# Designing an antibody Fv against a putative Se/S carrier protein-like domain

The target is a putative Se/S carrier protein-like domain-containing protein from Eubacteriales.

Target sequence: MEYYYAGVEIRSHAFILERRLKDEGIKCEITYMPRELMTDLCNLGVRFQHENLRKAIDIIRHLGLPGCKLYKEVVTPDRLYYYDIHV

Starting design, numbered sequentially along each chain: VH: QVQLVQSGAEVKKPGSSVKVSCKASGGYISYSLISWVRQAPGQGLEWMGWIMPAYGTTNYAQKFQGRVIITADESSNTAYMELNSLKSEDTAVYYCAKNSPVRVGSVIILDFSILQIWGQGTMVTVSS VL: DIVLTQTPLSLPVSLGDQASISCRSSQSVVDSDGNIYLHWYLQKPGQSPKLLIYKASNRESGVPDRFSGSGSGTDFTLKISRVEAEDLGVYFCSQYNDDERYTFGAGTKLELK

This is the structural model for those sequences.
């Protein structure tokens, strides 16, 4: 199972992004960010699944929220991976 | 520096419960794997279970299934272990421990197999 | 569950001796990609366990080079080339490969003769 996390610098921007994604029919939720090594980001972000990735990228680019970063999460039995996705 | 600070020693009667806290500083628990490990006097290490707070998922050692409840509060950056129906055999030092993430290029990795950061331990004594 | 068998359970030494500690697993702790899930911890008297060697052979930061780990599959060894007083304590091996569960060896107490 693979999830994507959009991180933001400002807390209110997480809610703006979530709302816009939902308005476009994308299932997503506000979540705590895996931010121990993502120190430039607010502790809240938006999580969504792979099936919505292309549409979500387009929305993120259109909104132009400052410092918005996208990560792909991969979970295995023994590890968590977070891959930077350039937006 | 990531640190785990545990609650103080407790003395309990058989049949009662204990809840030990483990507060992190210098790092976040949300996407960590927080394990609880105990050590009876003069004995070895015994893993009890873990929690991944961001997902709310837990895994318990079979021996403790039904008696242990591991929880976390992300807003206070604190994990908890509650052990119910205490017996004298539960007298032990209880440790929390977590992994630490590393960045390798554009990838952040959390290796669940490595317990890199340990709390100071909490002595729980069960006696009548 | 994977059983880790440590030998010896007690290892009396003199300072300056070479010491060798074995950990044998009931199943391989190396996955199909070659990842090794066998680690070593040292617990000094009155202290919490501390990570010493990870993935069989890698020293944790701050661990002196007199410590070395080796092994593969089911048989693993921790060696200390010249035992110092600060090395005394209990050594545990651990694994976390199977069923997402930790197991520990029973420990090897390194102590003065």
């Amino acid at each position: 199972m693979e999830y994507y996390y959009a991180g933001v610098e400002i807390r209110s921007h997480a809610f703006i992004l979530e709302r816009r994604l939902k308005d476009e029919g994308i299932k997503c939720e506000i979540t705590y960010m895996p931010r121990e090594l993502m120190t430039d980001l607010c502790n809240l972000g938006v999580r969504f699944q792979h099936e919505n990735l292309r549409k979500a990228i387009d929305i993120i680019r259109h909104l132009g929220l400052p410092g918005c970063k996208l990560y792909k999460e991969v979970v295995t039995p023994d590890r968590l991976y977070y891959y930077d996705i350039h937006v | 520096q990531v640190q785990l600070v545990q609650s103080g020693a407790e003395v309990k009667k058989p049949g009662s419960s204990v809840k030990v806290s483990c507060k992190a500083s210098g790092g976040y628990i949300s996407y960590s794997l927080i394990s609880w490990v105990r050590q009876a006097p003069g004995q070895g290490l015994e893993w009890m279970g873990w929690i991944m707070p961001a997902y709310g998922t837990t895994n318990y050692a079979q021996k403790f299934q039904g008696r242990v409840i591991i929880t976390a509060d992300e807003s206070s950056n604190t994990a908890y272990m509650e052990l119910n129906s205490l017996k004298s055999e539960d007298t032990a030092v209880y440790y929390c421990a977590k992994n630490s993430p590393v960045r390798v290029g554009s990838v952040i990795i959390l290796d669940f197999s490595i317990l890199q950061i340990w709390g100071q331990g909490t002595m729980v004594t069960v006696s009548s | 569950d994977i059983v880790l068998t440590q030998t010896p359970l007690s290892l009396p030494v003199s300072l300056g001796d070479q010491a060798s500690i074995s950990c044998r697993s009931s199943q391989s702790v190396v996955d199909s990609d070659g990842n090794i899930y066998l680690h070593w911890y040292l617990q000094k008297p009155g202290q919490s366990p501390k990570l010493l060697i990870y993935k069989a052979s890698n020293r944790e930061s701050g661990v002196p080079d007199r410590f070395s780990g080796s092994g593969s599959g089911t048989d693993f060894t921790l060696k200390i080339s010249r035992v110092e007083a600060e090395d005394l304590g209990v050594y545990f091996c651990s694994q976390y490969n199977d069923d997402e569960r930790y197991t520990f060896g029973a420990g090897t107490k390194l102590e003065l003769k």

Every structure and effect on binding here comes from computation, not experiment.

## The CDR-H3 loop

Does VH I108->L affect binding?

Prediction: It seems to; binding weakens. Leucine keeps the greasy character but moves the side-chain branch. Neither design has a reliable pose, so contacts cannot explain the loss.

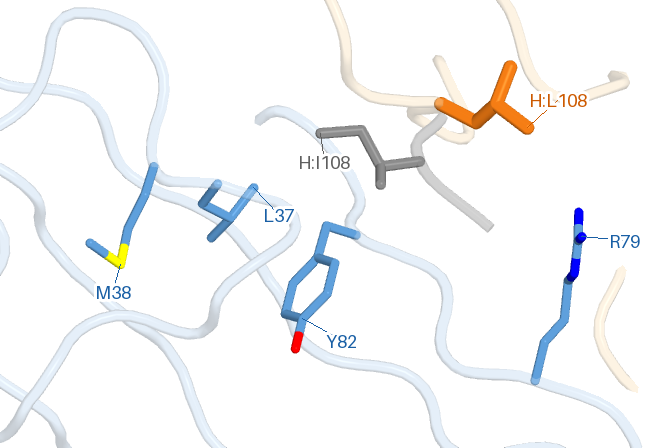
VH I108->L near target L37, M38 and Y82, with old side chains gray, new ones orange and target residues blue. In every panel, a dashed line is a polar contact in that particular model; the text counts only contacts that most of the models share.

Is VH I108->L + L110->F + F112->Y a stronger or weaker binder than the incumbent?

Prediction: A weaker one. The loop gains aromatic surface and a hydroxyl, but its placement remains uncertain, and no single mutation can be blamed.

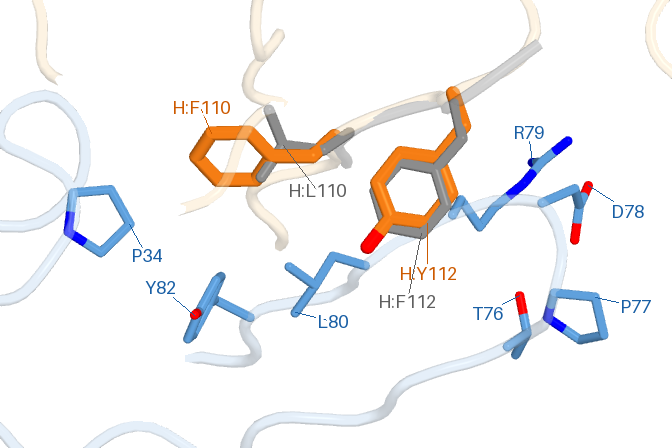
VH L110->F + F112->Y near target P34, D78, L80 and Y82.

Does VH V107->L hurt binding?

Prediction: Yes, it does. The longer side chain yields no dependable pose, leaving the cause open. The starting design remains the incumbent.

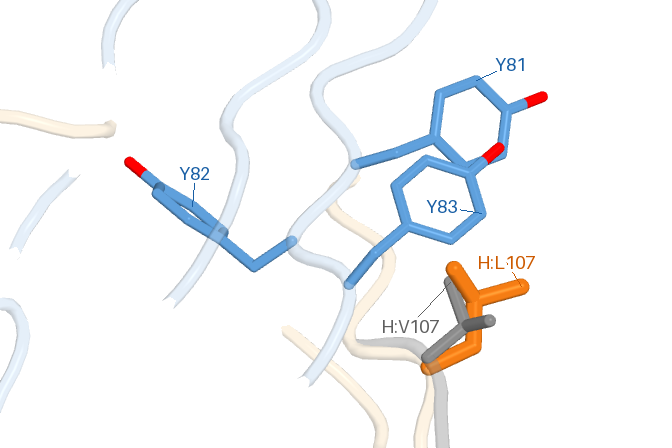
VH V107->L near target Y81, Y82 and Y83.

If we make VH L110->F + F112->W + VL Y37->H, do we lose affinity?

Prediction: No, we gain a great deal, and this design becomes the incumbent. A clear pose emerges. VH F110 rests against target P34, L80 and Y82, while VH W112 covers target P77 through L80. Their backbones hydrogen-bond to target L80 and D78, respectively. VL H37, in CDR-L1, also hydrogen-bonds to target D78. Broad rings plausibly anchor CDR-H3 along the target's strand, though the three mutations share the credit.

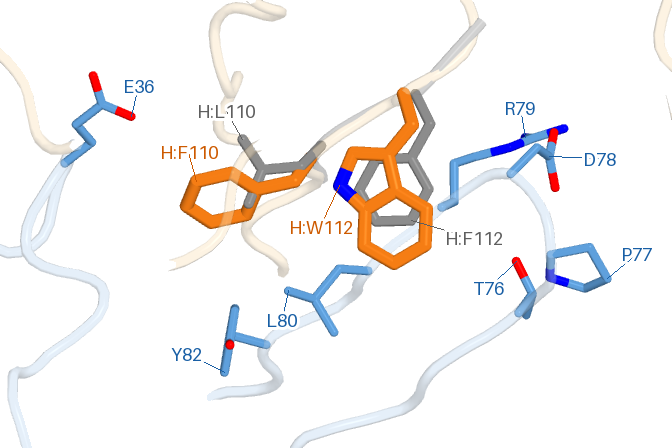
VH L110->F + F112->W near target P77, D78, L80 and Y82.

## CDR-H1 and neighboring loops

Does VH Y28->T + VL D31->F bind more tightly or more loosely than the incumbent?

Prediction: Far more loosely, and in a different pose. In CDR-H1, VH Y28 hydrogen-bonds to target R35 and lies against R35 and E36; threonine makes no lasting contact. In CDR-L1, replacing VL D31 removes a like charge near target D78, but phenylalanine finds no partner. Losing the tyrosine may outweigh that relief.

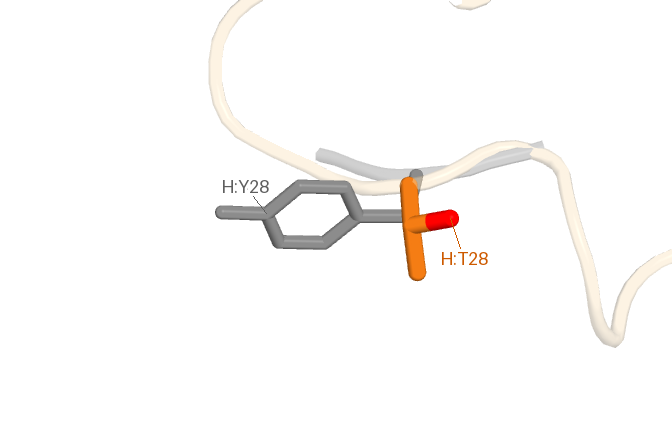
VH Y28->T, with the old binder laid onto the new pose and no target residue close enough to draw.

Would VH Y31->V + S32->Y + S106->L make binding worse or better?

Prediction: Much worse, with no reliable pose. In the incumbent, VH Y31 hydrogen-bonds to target Y5, T31 and the Y32 backbone, and nestles against P34, L80 and Y82. Valine lacks that reach and polarity. The other mutations add bulk where VH S32 grazes target E36 and VH S106, in CDR-H3, meets target D84. Any of them could be responsible.

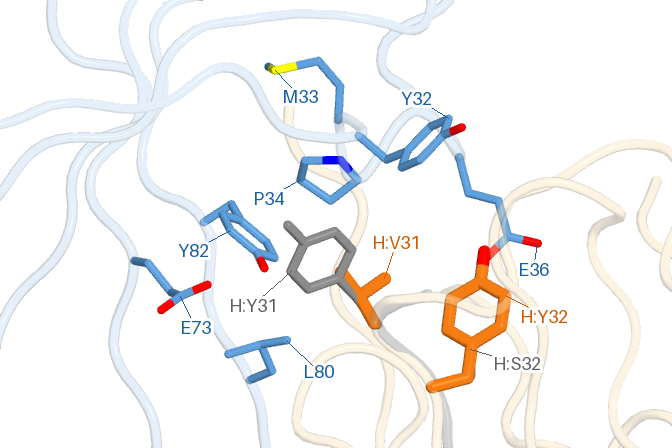
VH Y31->V + S32->Y, laid onto the earlier pose, near target P34, E36, L80 and Y82.

Does VH P101->K affect binding?

Prediction: It seems to; binding weakens sharply and the pose becomes uncertain. This CDR-H3 proline sits against target E36. Lysine might look like a good partner for that acid, but proline's rigidity probably matters more.

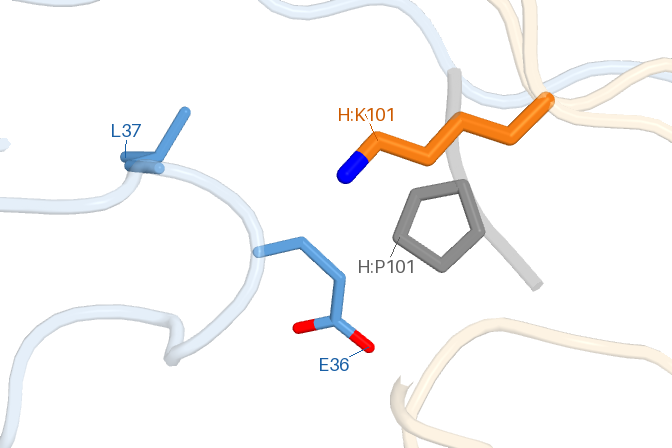
VH P101->K near target E36 and L37.

Is VH Y28->R + D111->G stronger or weaker than the incumbent?

Prediction: Much weaker, without a settled pose. Arginine replaces the tyrosine touching target R35 and may repel that residue. In CDR-H3, glycine removes a like charge near target D78, but also the side chain resting on target R79, and may loosen the loop. These effects cannot be separated.

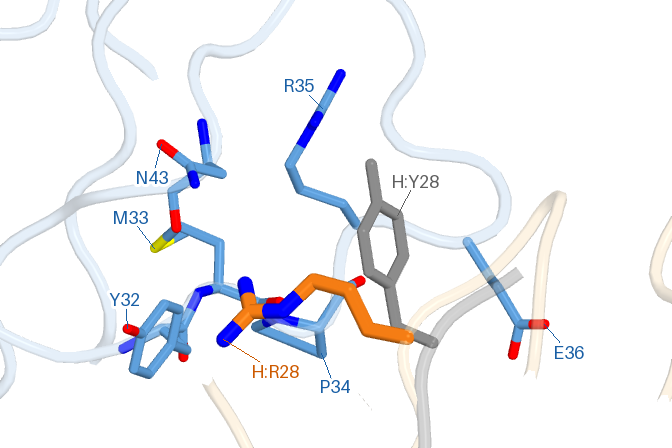
VH Y28->R, laid onto the earlier pose, near target R35 and E36.

Does VH G27->K hurt binding?

Prediction: Yes, severely, and no clear pose remains. The glycine only brushes target E36. CDR-H1 may need its backbone freedom, or lysine may sit poorly near target R35.

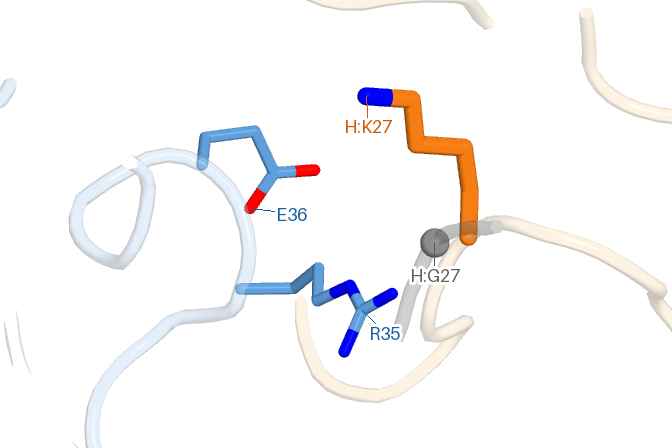
VH G27->K near target R35 and E36.

## CDR-H3 and the target's strand

If we make VH I108->L + F110->I + VL N35->Y, do we lose affinity?

Prediction: Yes, a great deal, along with any reliable pose. VH I108 normally touches target L37 and M38, with a backbone hydrogen bond to Y82. Isoleucine at VH 110 removes the ring against target P34, L80 and Y82. In CDR-L1, VL N35 hydrogen-bonds to target R79, and tyrosine is much bulkier. Each change could contribute.

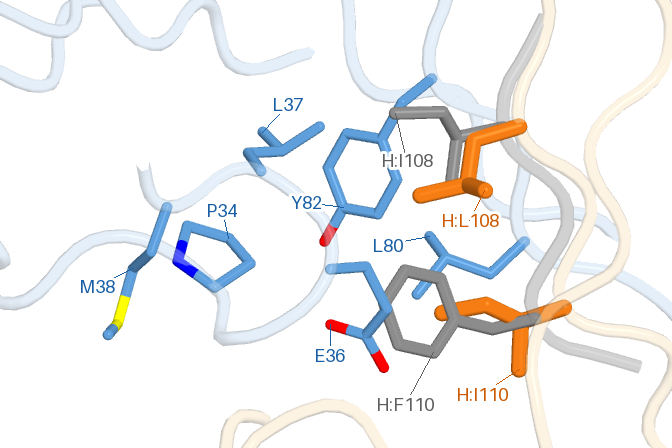
VH I108->L + F110->I near target P34, L37, M38, L80 and Y82.

Does VH N99->T bind more tightly or more loosely than the incumbent?

Prediction: Far more loosely. Neither residue steadily touches the target, yet contacts shift elsewhere. VH Y28 and Y31 lose hydrogen bonds to target R35 and Y5, respectively, while new packing appears, including VH Y55 on target V75. The asparagine may support the loop's shape.

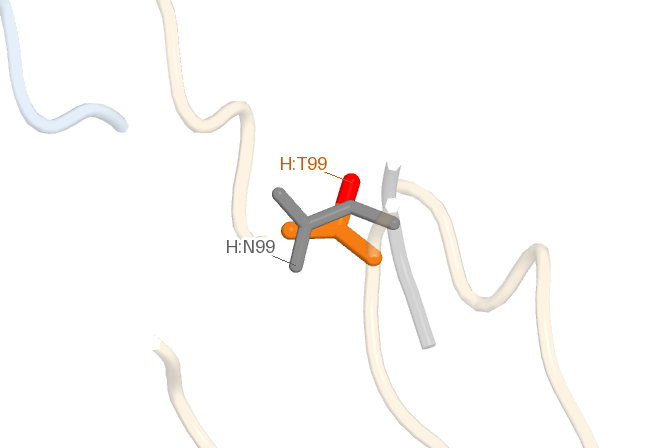
VH N99->T, with no target residue close enough to draw.

Would VH W112->Y make binding worse or better?

Prediction: Much worse, and the pose becomes unreliable. Tryptophan spreads across target P77 through L80. Tyrosine's smaller ring probably cannot cover this turn as well, so being aromatic is not enough.

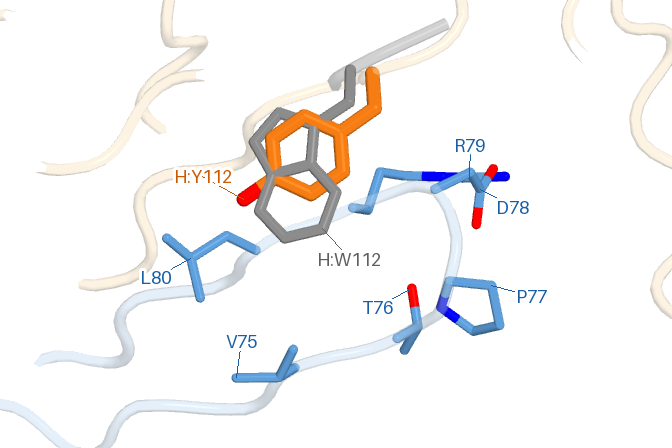
VH W112->Y, laid onto the earlier pose, near target P77, D78, R79 and L80.

Does VH S106->G affect binding?

Prediction: It seems to; binding improves, giving a new incumbent. Glycine gives up serine's packing on target D84 but keeps the backbone hydrogen bond. Elsewhere, VH Y31 gains contact with target Y32 and VL E100 with target P77, while VH R103 loses its bond to the target L37 backbone. Glycine may let the loop turn more comfortably.

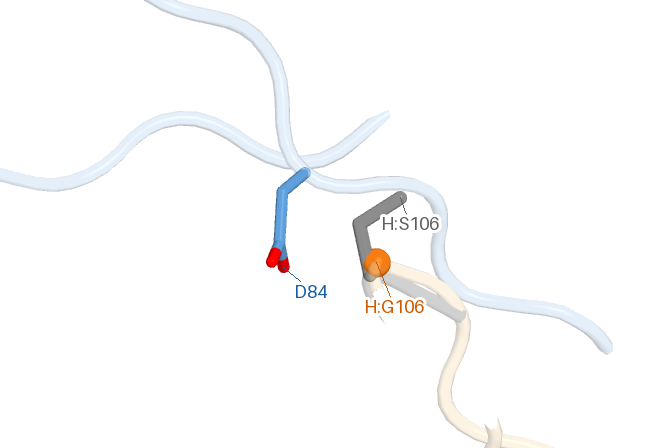
VH S106->G beside target D84.

Is VH I108->M stronger or weaker than the incumbent?

Prediction: Much weaker, with no dependable pose. Methionine is hydrophobic too, but leucine also fared poorly here. Isoleucine's branch next to the backbone favors strand geometry, which may help it pair with target Y82 while fitting against L37 and M38.

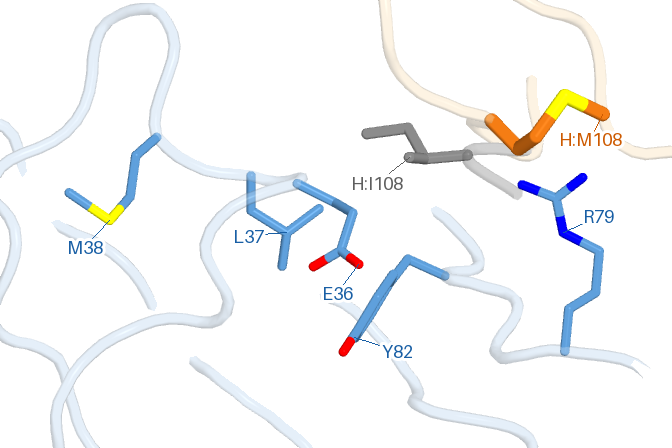
VH I108->M near target L37, M38 and Y82.

## CDR-H1 and CDR-L1

Does VH Y31->R + VL N35->D + H37->Y hurt binding?

Prediction: Yes, it does. VH R31 forms a salt bridge with target E73 and a hydrogen bond to Y82, but loses tyrosine's bonds to target Y5 and the Y32 backbone. VL D35 bridges to target R79, which asparagine only grazes in the incumbent, and VL Y37 meets target D78 much as histidine does. Meanwhile, VH K98 loses its salt bridge with target E36, and VH P101 its packing there. The new charge pairs apparently fail to offset the losses.

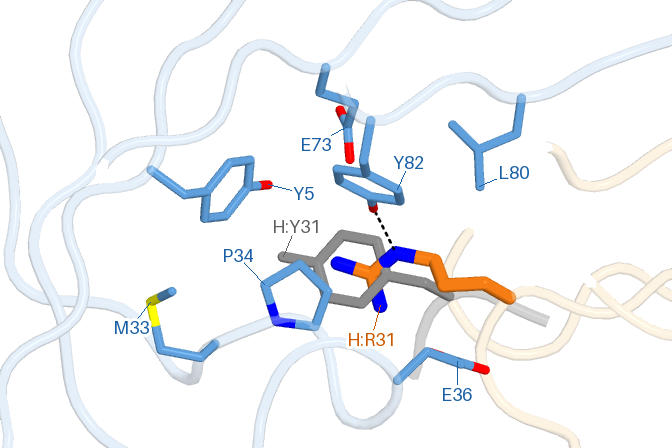
VH Y31->R near target Y5, E36, E73 and Y82.

If we make VH Y31->R + L33->R, do we lose affinity?

Prediction: No, we gain it, and this design becomes the incumbent. Here VH R31 keeps tyrosine's hydrogen bonds to target Y5 and the Y32 backbone, adds one to Y82, and still lies against P34 and L80. VH R33 reaches the target P77 backbone, whereas leucine has no steady contact. Arginine's long stem and hydrogen-bonding tip seem to suit both sites, but neither mutation is tested alone, and R31 also appears in the preceding, weaker design.

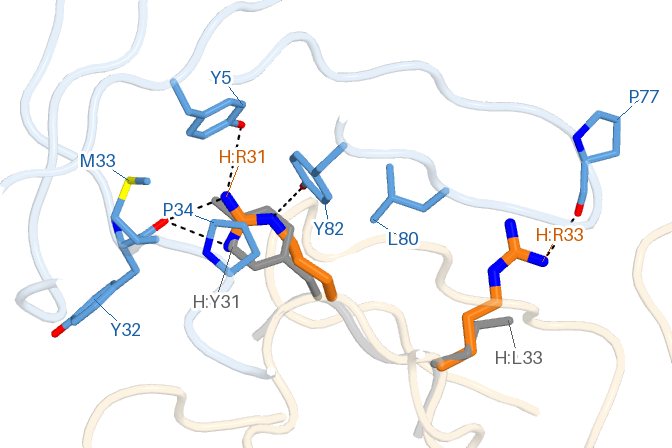
VH Y31->R + L33->R near target Y5, Y32, P77 and Y82.

## The whole interface

This last design is the best overall, predicted to bind far better than the start. It carries VH Y31->R + L33->R + S106->G + L110->F + F112->W + VL Y37->H.

Final design: VH: QVQLVQSGAEVKKPGSSVKVSCKASGGYISRSRISWVRQAPGQGLEWMGWIMPAYGTTNYAQKFQGRVIITADESSNTAYMELNSLKSEDTAVYYCAKNSPVRVGGVIIFDWSILQIWGQGTMVTVSS VL: DIVLTQTPLSLPVSLGDQASISCRSSQSVVDSDGNIHLHWYLQKPGQSPKLLIYKASNRESGVPDRFSGSGSGTDFTLKISRVEAEDLGVYFCSQYNDDERYTFGAGTKLELK

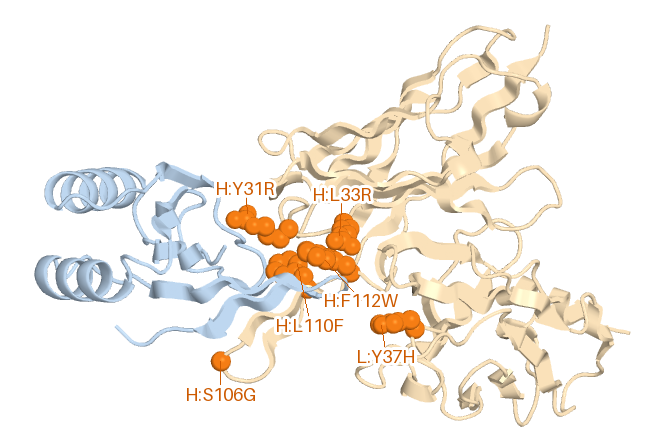
The final complex, with the target pale blue, the binder pale orange and side chains that differ from the start as orange spheres.

What does this target want from a binder?

The predictions favor a CDR-H3 that runs along the target's strand, with VH G106, I108, F110 and W112 making backbone hydrogen bonds to target D84, Y82, L80 and D78, respectively. They favor glycine at VH 106, isoleucine at 108, phenylalanine at 110 and tryptophan's broad ring at 112. On the strand's other face, VH V107 and I109 rest on target Y81.

Around this core, they favor VH Y28 against target R35 and long hydrogen-bonding side chains at VH 31 and 33, best as a pair of arginines. In the final model, VH K98, R103 and D111 form salt bridges with target E36, D84 and R79, respectively.

They disfavor swapping VH I108 for leucine or methionine, shrinking VH W112, and disturbing VH G27, N99 or P101, which probably shape the loops. Adding a charge simply because an opposite one lies nearby is no guarantee of better predicted binding.